Biochemist: The target is the RNA-binding protein KhpA from Candidatus Beckwithbacteria bacterium: MQELLHYILEGIVDHPEDIEIRGNESEFGFINLEVKVNPEDMGKVIGKRGQTIGAIRKLLRVKAIKLGKRFQLTLLDEQQKD

The starting antibody Fv is: VH: QVQLVQSGPEVKKPGTSMKISCKASGFTFSDYSIQWVRQARGQRLEWIGWINLYDGDINYAQKFQERVTITRDMSTSTAYMELSSLRSEDTAVYYCAAENNNKPGLFYWGQGTLVTVSS VL: DIQMTQSPSSLSASVGDRVTITCRASQSVGNFLNWYQQKPGRAPKLLIYAASRLGSGVPSRFSGSGSGTDFTLTISSLQPEDFATYYCQQGLLPSGTFGQGTKLEIK

The predicted pose of the binder on its target:
Amino acid sequence: MQELLHYILEGIVDHPEDIEIRGNESEFGFINLEVKVNPEDMGKVIGKRGQTIGAIRKLLRVKAIKLGKRFQLTLLDEQQKD
Amino acid sequence: QVQLVQSGPEVKKPGTSMKISCKASGFTFSDYSIQWVRQARGQRLEWIGWINLYDGDINYAQKFQERVTITRDMSTSTAYMELSSLRSEDTAVYYCAAENNNKPGLFYWGQGTLVTVSS
Amino acid sequence: DIQMTQSPSSLSASVGDRVTITCRASQSVGNFLNWYQQKPGRAPKLLIYAASRLGSGVPSRFSGSGSGTDFTLTISSLQPEDFATYYCQQGLLPSGTFGQGTKLEIK
Repeated sequence: MQELLHYILEGIVDHPEDIEIRGNESEFGFINLEVKVNPEDMGKVIGKRGQTIGAIRKLLRVKAIKLGKRFQLTLLDEQQKD
Repeated sequence: QVQLVQSGPEVKKPGTSMKISCKASGFTFSDYSIQWVRQARGQRLEWIGWINLYDGDINYAQKFQERVTITRDMSTSTAYMELSSLRSEDTAVYYCAAENNNKPGLFYWGQGTLVTVSS
Repeated sequence: DIQMTQSPSSLSASVGDRVTITCRASQSVGNFLNWYQQKPGRAPKLLIYAASRLGSGVPSRFSGSGSGTDFTLTISSLQPEDFATYYCQQGLLPSGTFGQGTKLEIK
């Protein structure tokens, strides 16, 4: 999951060195992915009306289903705290 | 104690829209996803759509894709489902139900909202 | 799209009987299979999640088994309050597909 996401993001962003991906998995096979990118790349990753991040989620969903897993993907903002 | 409380019954004319609210209490709203399910009299459960309350991701059944909008309001812990271009075949009981984002199963169900579409 | 097929569509049994209801998925859903009980005029109630785990407050006479494509709900000793319609649901795809239901009637 993380490797596929990193591969996709490398093809989209201008600052691939700033990609950070963290993940964990619940005991029931729910994967939680948290992603941070350079602030200049946020618009590219989200896309117009969220179309790009939506497409990334659809591709990751195909991979997750093949692995028998559920997932969620959160794109972290530098100004946004949990 | 966990509750999902839905808005009251509606009677609608064909071609109009309806919007159902689903207010959650007793759990951390953002830890859950809401699924919307309907059931016409004597029929099976029919899945409509889903929203992850943490990241806002949405998925709709293909049958409803062009007519359904699911939204959330984090400040009031309320999810909404709107169905447009209503037809008589949309007459059903509509449910919201909650699943934890880390544990499968719709543990919590709203009481149901009867929507009647007639001329 | 995953299709969920339940068998039988309806069933009549006596108090004390062992009842088995099956659910087949058109493709593997791993252990992401849930069972619900629904009585007339009521919202469904979760019985089994993750194929075999009991829901909150569910009597131990209910059990679930299976993985992948073939799943079974068992009631080990049927009680009068168990007359209801039972639904399986796959939980792997976000589409939340339900089976067509099995109506259990008690003699």

Structural biologist: Every structure and change in binding described here comes from computation rather than measurement.

Biochemist: Numbering each chain sequentially, what comes of light G to F at position 30 with F to L at position 32?

Structural biologist: The pair is predicted to boost binding and becomes the template. In CDR-L1, G30 has no lasting contact, whereas F30 lies against target L67 and G68. Light L32 only grazes target F30 and R70, which the old ring rested on. The new hydrophobic contact may outweigh that loss, though neither substitution is isolated.

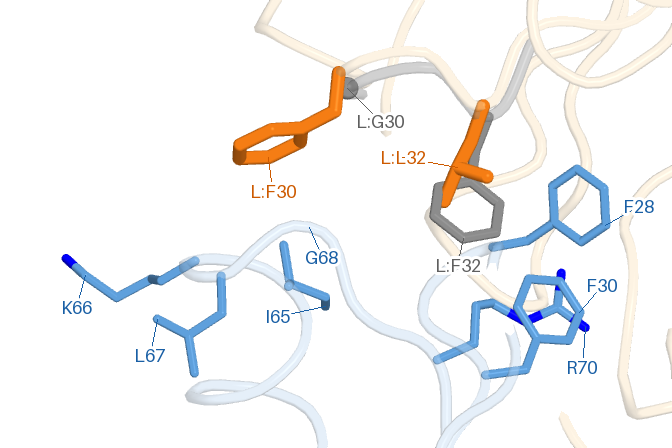
Light G30F and F32L near target F30, L67, G68 and R70, with old side chains gray, new ones orange and target residues blue. Dashes in these pictures mark polar contacts in a single prediction; only those that persist from model to model count as bonds in the text.

Biochemist: What about heavy P to T at position 104, with light L to D at position 32 and R to T at position 53?

Structural biologist: They are predicted to diminish binding sharply, and no reliable complex emerges. In the template, heavy P104 touches target F28 and F30, while light R53 meets F28 and forms a salt bridge with E27. Polar replacements may suit this aromatic patch poorly.

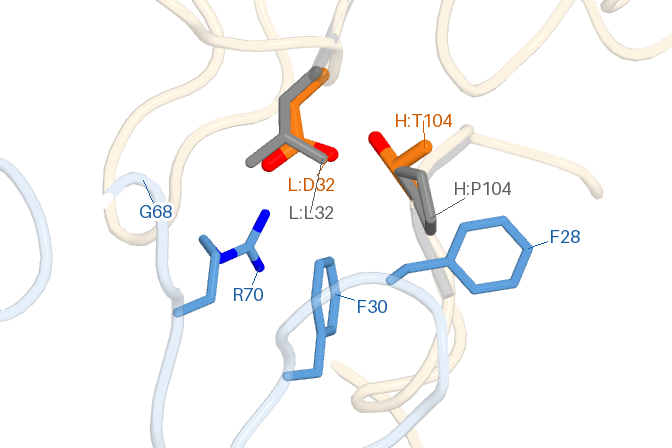
Heavy P104T and light L32D overlaid on the template's pose, by target F28 and F30.

Biochemist: And heavy Y to I at position 54 and N to V at position 102, with light F to K at position 30?

Structural biologist: This design is predicted to be strongly deleterious. Heavy I54 loses tyrosine's hydrogen bond to target E34 and only brushes Q72 and T74. Heavy V102 keeps its backbone bond to target S26. Light K30 retains target G68 but loses L67, possibly a costly hydrophobic contact.

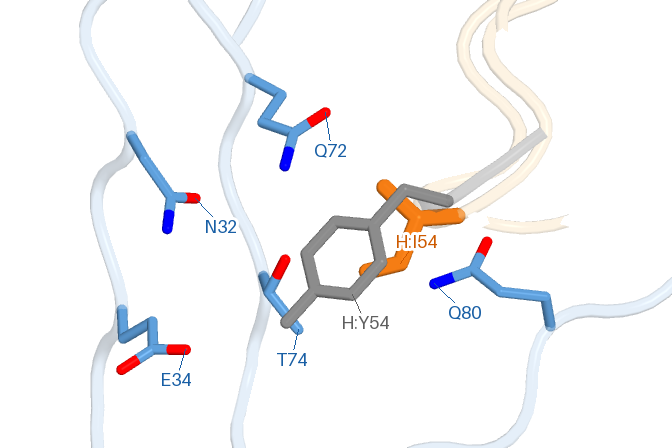
Heavy Y54I near target E34, Q72 and T74.

Biochemist: What does heavy K to M at position 103 do alone?

Structural biologist: It is predicted to diminish binding greatly. This CDR-H3 lysine lies against target F28, and with methionine the complex cannot be placed reliably. Methionine should suit an aromatic neighbor, so the contacts leave this unexplained.

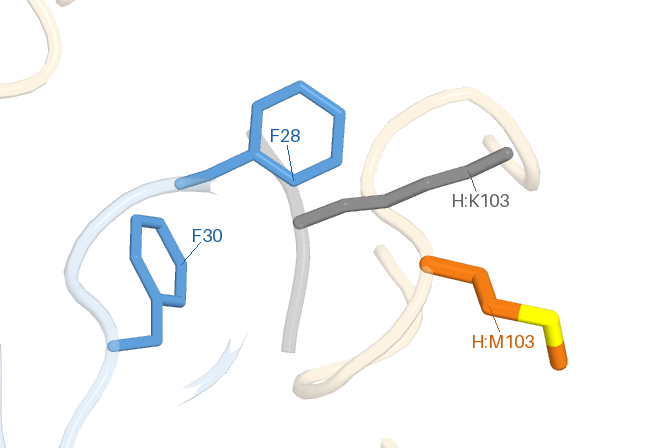
Heavy K103M overlaid on the template's pose, beside target F28 and F30.

Biochemist: How about heavy D to F at position 55 and N to T at position 101?

Structural biologist: Together they are predicted to be highly deleterious, leaving the binding mode uncertain. Heavy D55 forms a salt bridge with target R57 and a hydrogen bond to the L73 backbone, and a phenyl ring can supply neither. Heavy N101's bond to target Q72 is also at risk.

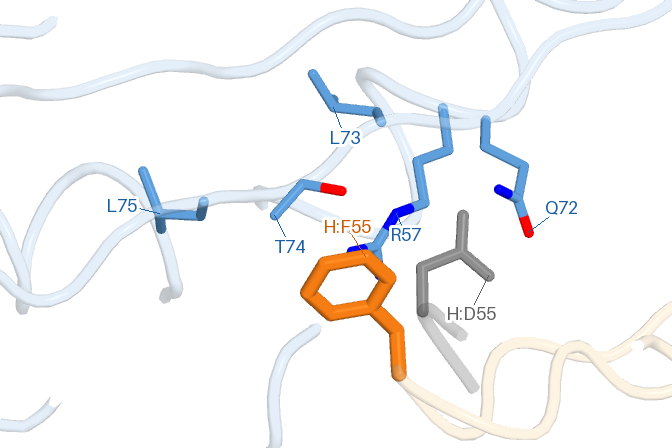
Heavy D55F near target R57 and L73.

Biochemist: And heavy N to S at position 52?

Structural biologist: That substitution is predicted to diminish binding severely. In CDR-H2, N52 hydrogen-bonds to target Q72, while serine, probably too short, makes no persistent contact. A new bond from heavy Y54 to target T74 apparently cannot compensate.

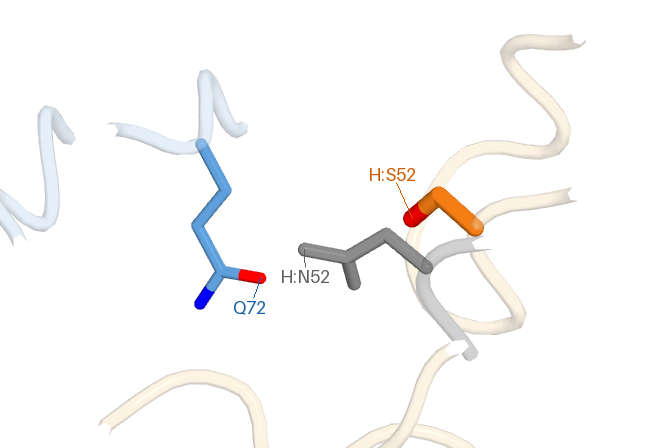
Heavy N52S beside target Q72.

Biochemist: What happens with light R to Y at position 53?

Structural biologist: It is predicted to be neutral, so the template stays. Tyrosine gives up the salt bridge to target E27 but still rests against F28, suggesting that the charge pair is dispensable in CDR-L2.

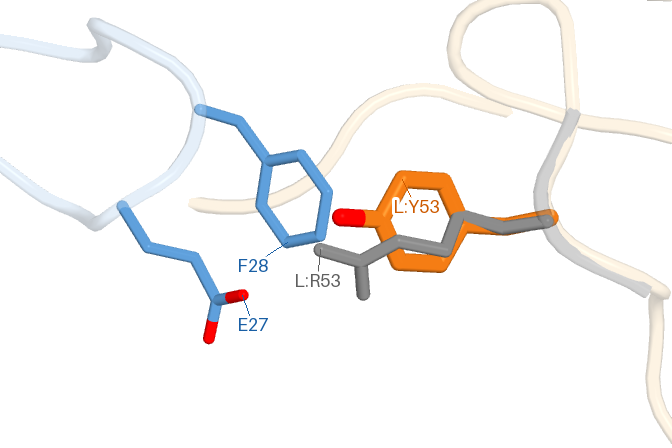
Light R53Y beside target E27 and F28.

Biochemist: Take heavy N to R at position 52 and D to H at position 55, with light F to R at position 30.

Structural biologist: The combination is predicted to be very deleterious. Heavy R52 still bonds to target Q72 but brings positive charge close to R70, and heavy H55 loses the salt bridge to R57. Light R30 bonds to the target G68 backbone while losing L67. Added positive charge probably suits this arginine-rich surface badly.

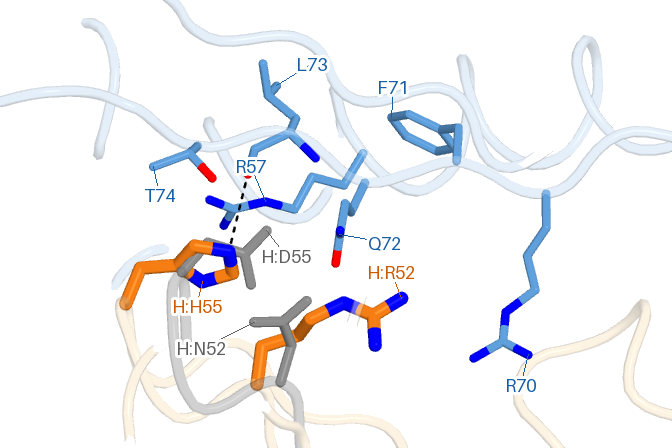
Heavy N52R and D55H near target R57, R70 and Q72, with the old binder overlaid on the new pose.

Biochemist: What of heavy Y to R at position 54 and K to I at position 103?

Structural biologist: They are predicted to be neutral and are not retained. Heavy R54 keeps contact with target Q72 but loses E34 and T74, while heavy I103 meets target F28 as lysine does. Lysine thus seems replaceable here, although the contacts do not show why methionine differs.

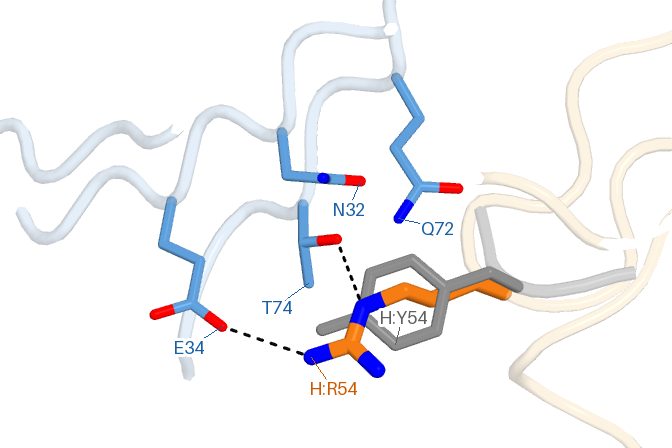
Heavy Y54R near target E34, Q72 and T74.

Biochemist: And light Y to D at position 49 with L to Y at position 92?

Structural biologist: This pair is predicted to diminish binding substantially, with no dependable docking. Light Y49, a framework residue, leans on target F28, and light L92 on I65 and G68. Aspartate removes an aromatic partner, and tyrosine may be too bulky.

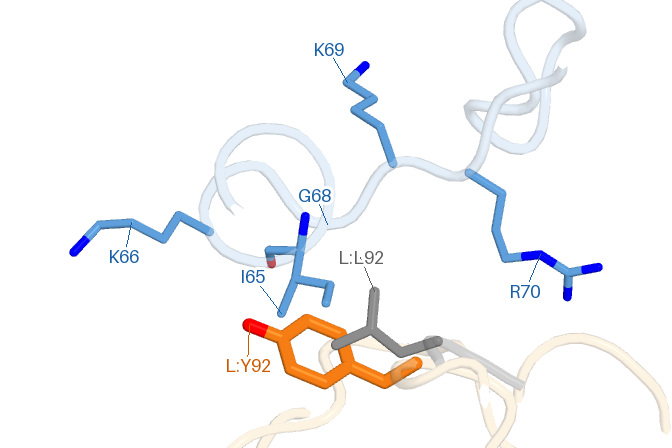
Light L92Y overlaid on the template's pose, near target I65 and G68.

Biochemist: How does heavy K to L at position 103 fare with light L to Q at position 32 and R to Y at position 53?

Structural biologist: It is predicted to be strongly deleterious, and the antibody's placement is unresolved. All these positions border target F28. Since light Y53 alone is tolerated, suspicion falls on heavy L103, the polar light Q32, or the combination.

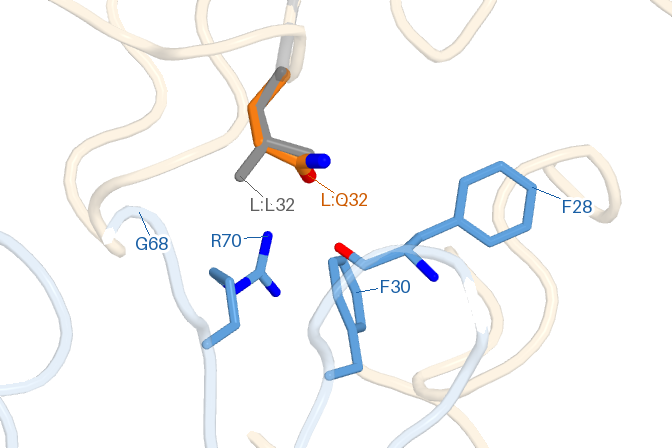
Light L32Q overlaid on the template's pose, near target F28, F30 and R70.

Biochemist: What about light F to L at position 30 and L to F at position 92?

Structural biologist: The swap is predicted to diminish binding drastically and yields no trustworthy complex. The template residues both meet target G68, with light F30 also reaching L67 and light L92 reaching I65. The replacements remain hydrophobic, so shape probably matters.

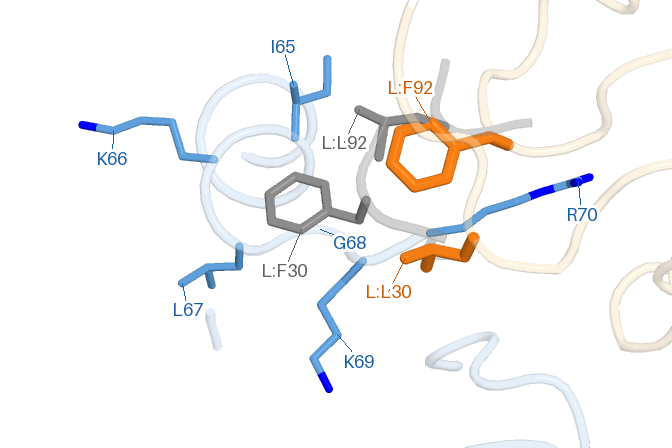
Light F30L and L92F near target I65, L67 and G68.

Biochemist: And heavy Y to T at position 54?

Structural biologist: Threonine is predicted to be beneficial, and this design becomes the template. It keeps contact with target Q72 and drops E34 and T74, while heavy D55 gains a backbone hydrogen bond to target R57. A smaller neighbor may let D55 settle better, though size alone need not suffice.

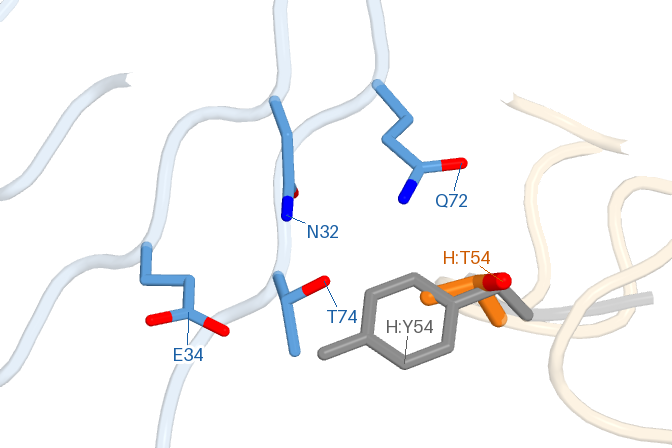
Heavy Y54T near target E34, Q72 and T74.

Biochemist: What follows from heavy T to D at position 54 and D to Y at position 55, with light Y to L at position 49?

Structural biologist: These are predicted to diminish binding greatly. Heavy D54 hydrogen-bonds to target Q72, but heavy Y55 merely rests against R57, losing the salt bridge and the hydrogen bonds to R57 and L73. Light L49 no longer holds target F28. Either loss could be responsible.

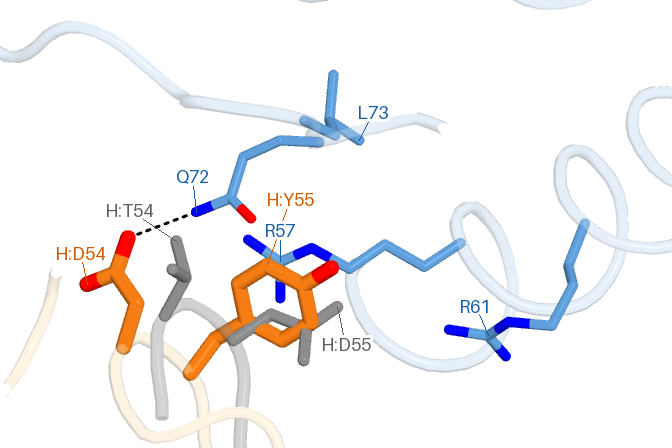
Heavy T54D and D55Y near target R57, Q72 and L73, with the old binder overlaid on the new pose.

Biochemist: And heavy D to N at position 31 and N to T at position 102, with light N to K at position 31?

Structural biologist: The set is predicted to boost binding and is kept. Neither position 31 has a stable target contact before or after, and heavy T102 preserves the backbone bond to target S26. Heavy D55 loses some packing against target R57, as does light L32 against R70, so the contacts do not explain the gain.

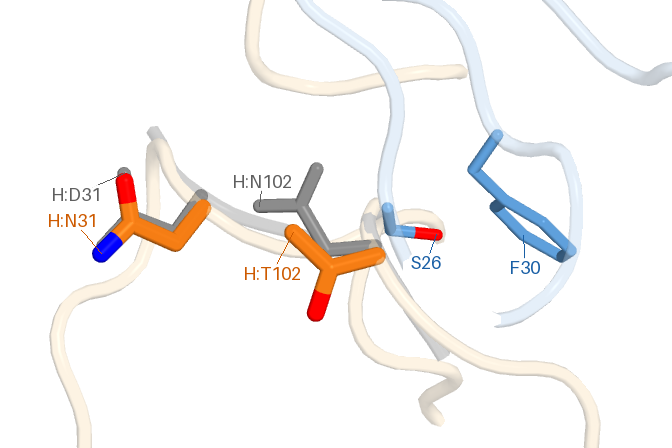
Heavy D31N and N102T, with target S26 and F30.

Biochemist: Which design is best overall?

Structural biologist: That last one, which is predicted to boost binding greatly over the start, with a confidently modelled interface. It carries heavy N31, T54 and T102, and light F30, K31 and L32: VH: QVQLVQSGPEVKKPGTSMKISCKASGFTFSNYSIQWVRQARGQRLEWIGWINLTDGDINYAQKFQERVTITRDMSTSTAYMELSSLRSEDTAVYYCAAENNTKPGLFYWGQGTLVTVSS VL: DIQMTQSPSSLSASVGDRVTITCRASQSVFKLLNWYQQKPGRAPKLLIYAASRLGSGVPSRFSGSGSGTDFTLTISSLQPEDFATYYCQQGLLPSGTFGQGTKLEIK

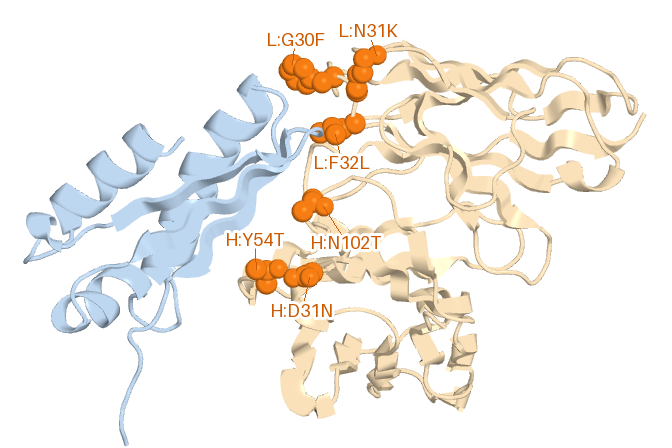
The final complex, target pale blue and binder pale orange, with side chains that differ from the start as orange spheres.

Biochemist: What does this target want from a binder?

Structural biologist: The predictions favor acidic side chains facing its arginines: heavy D55 at R57, heavy D57 at R61 and heavy E99 at R70, though the latter two are never varied. Target Q72 suits an amide at heavy 52, with threonine nearby at heavy 54.

They also favor nonpolar contact with target F28 and F30, where heavy P104, heavy K103 and light Y49 gather, and with the stretch from I65 to G68, covered by a ring at light 30 and leucine at light 92. Light 53 accepts arginine or tyrosine.

They argue against serine at heavy 52 and methionine at heavy 103. Less certainly, because these substitutions come in groups, they disfavor removing the heavy D55 carboxylate, putting positive charge near target R70, and reshaping the hydrophobic contacts or making them polar.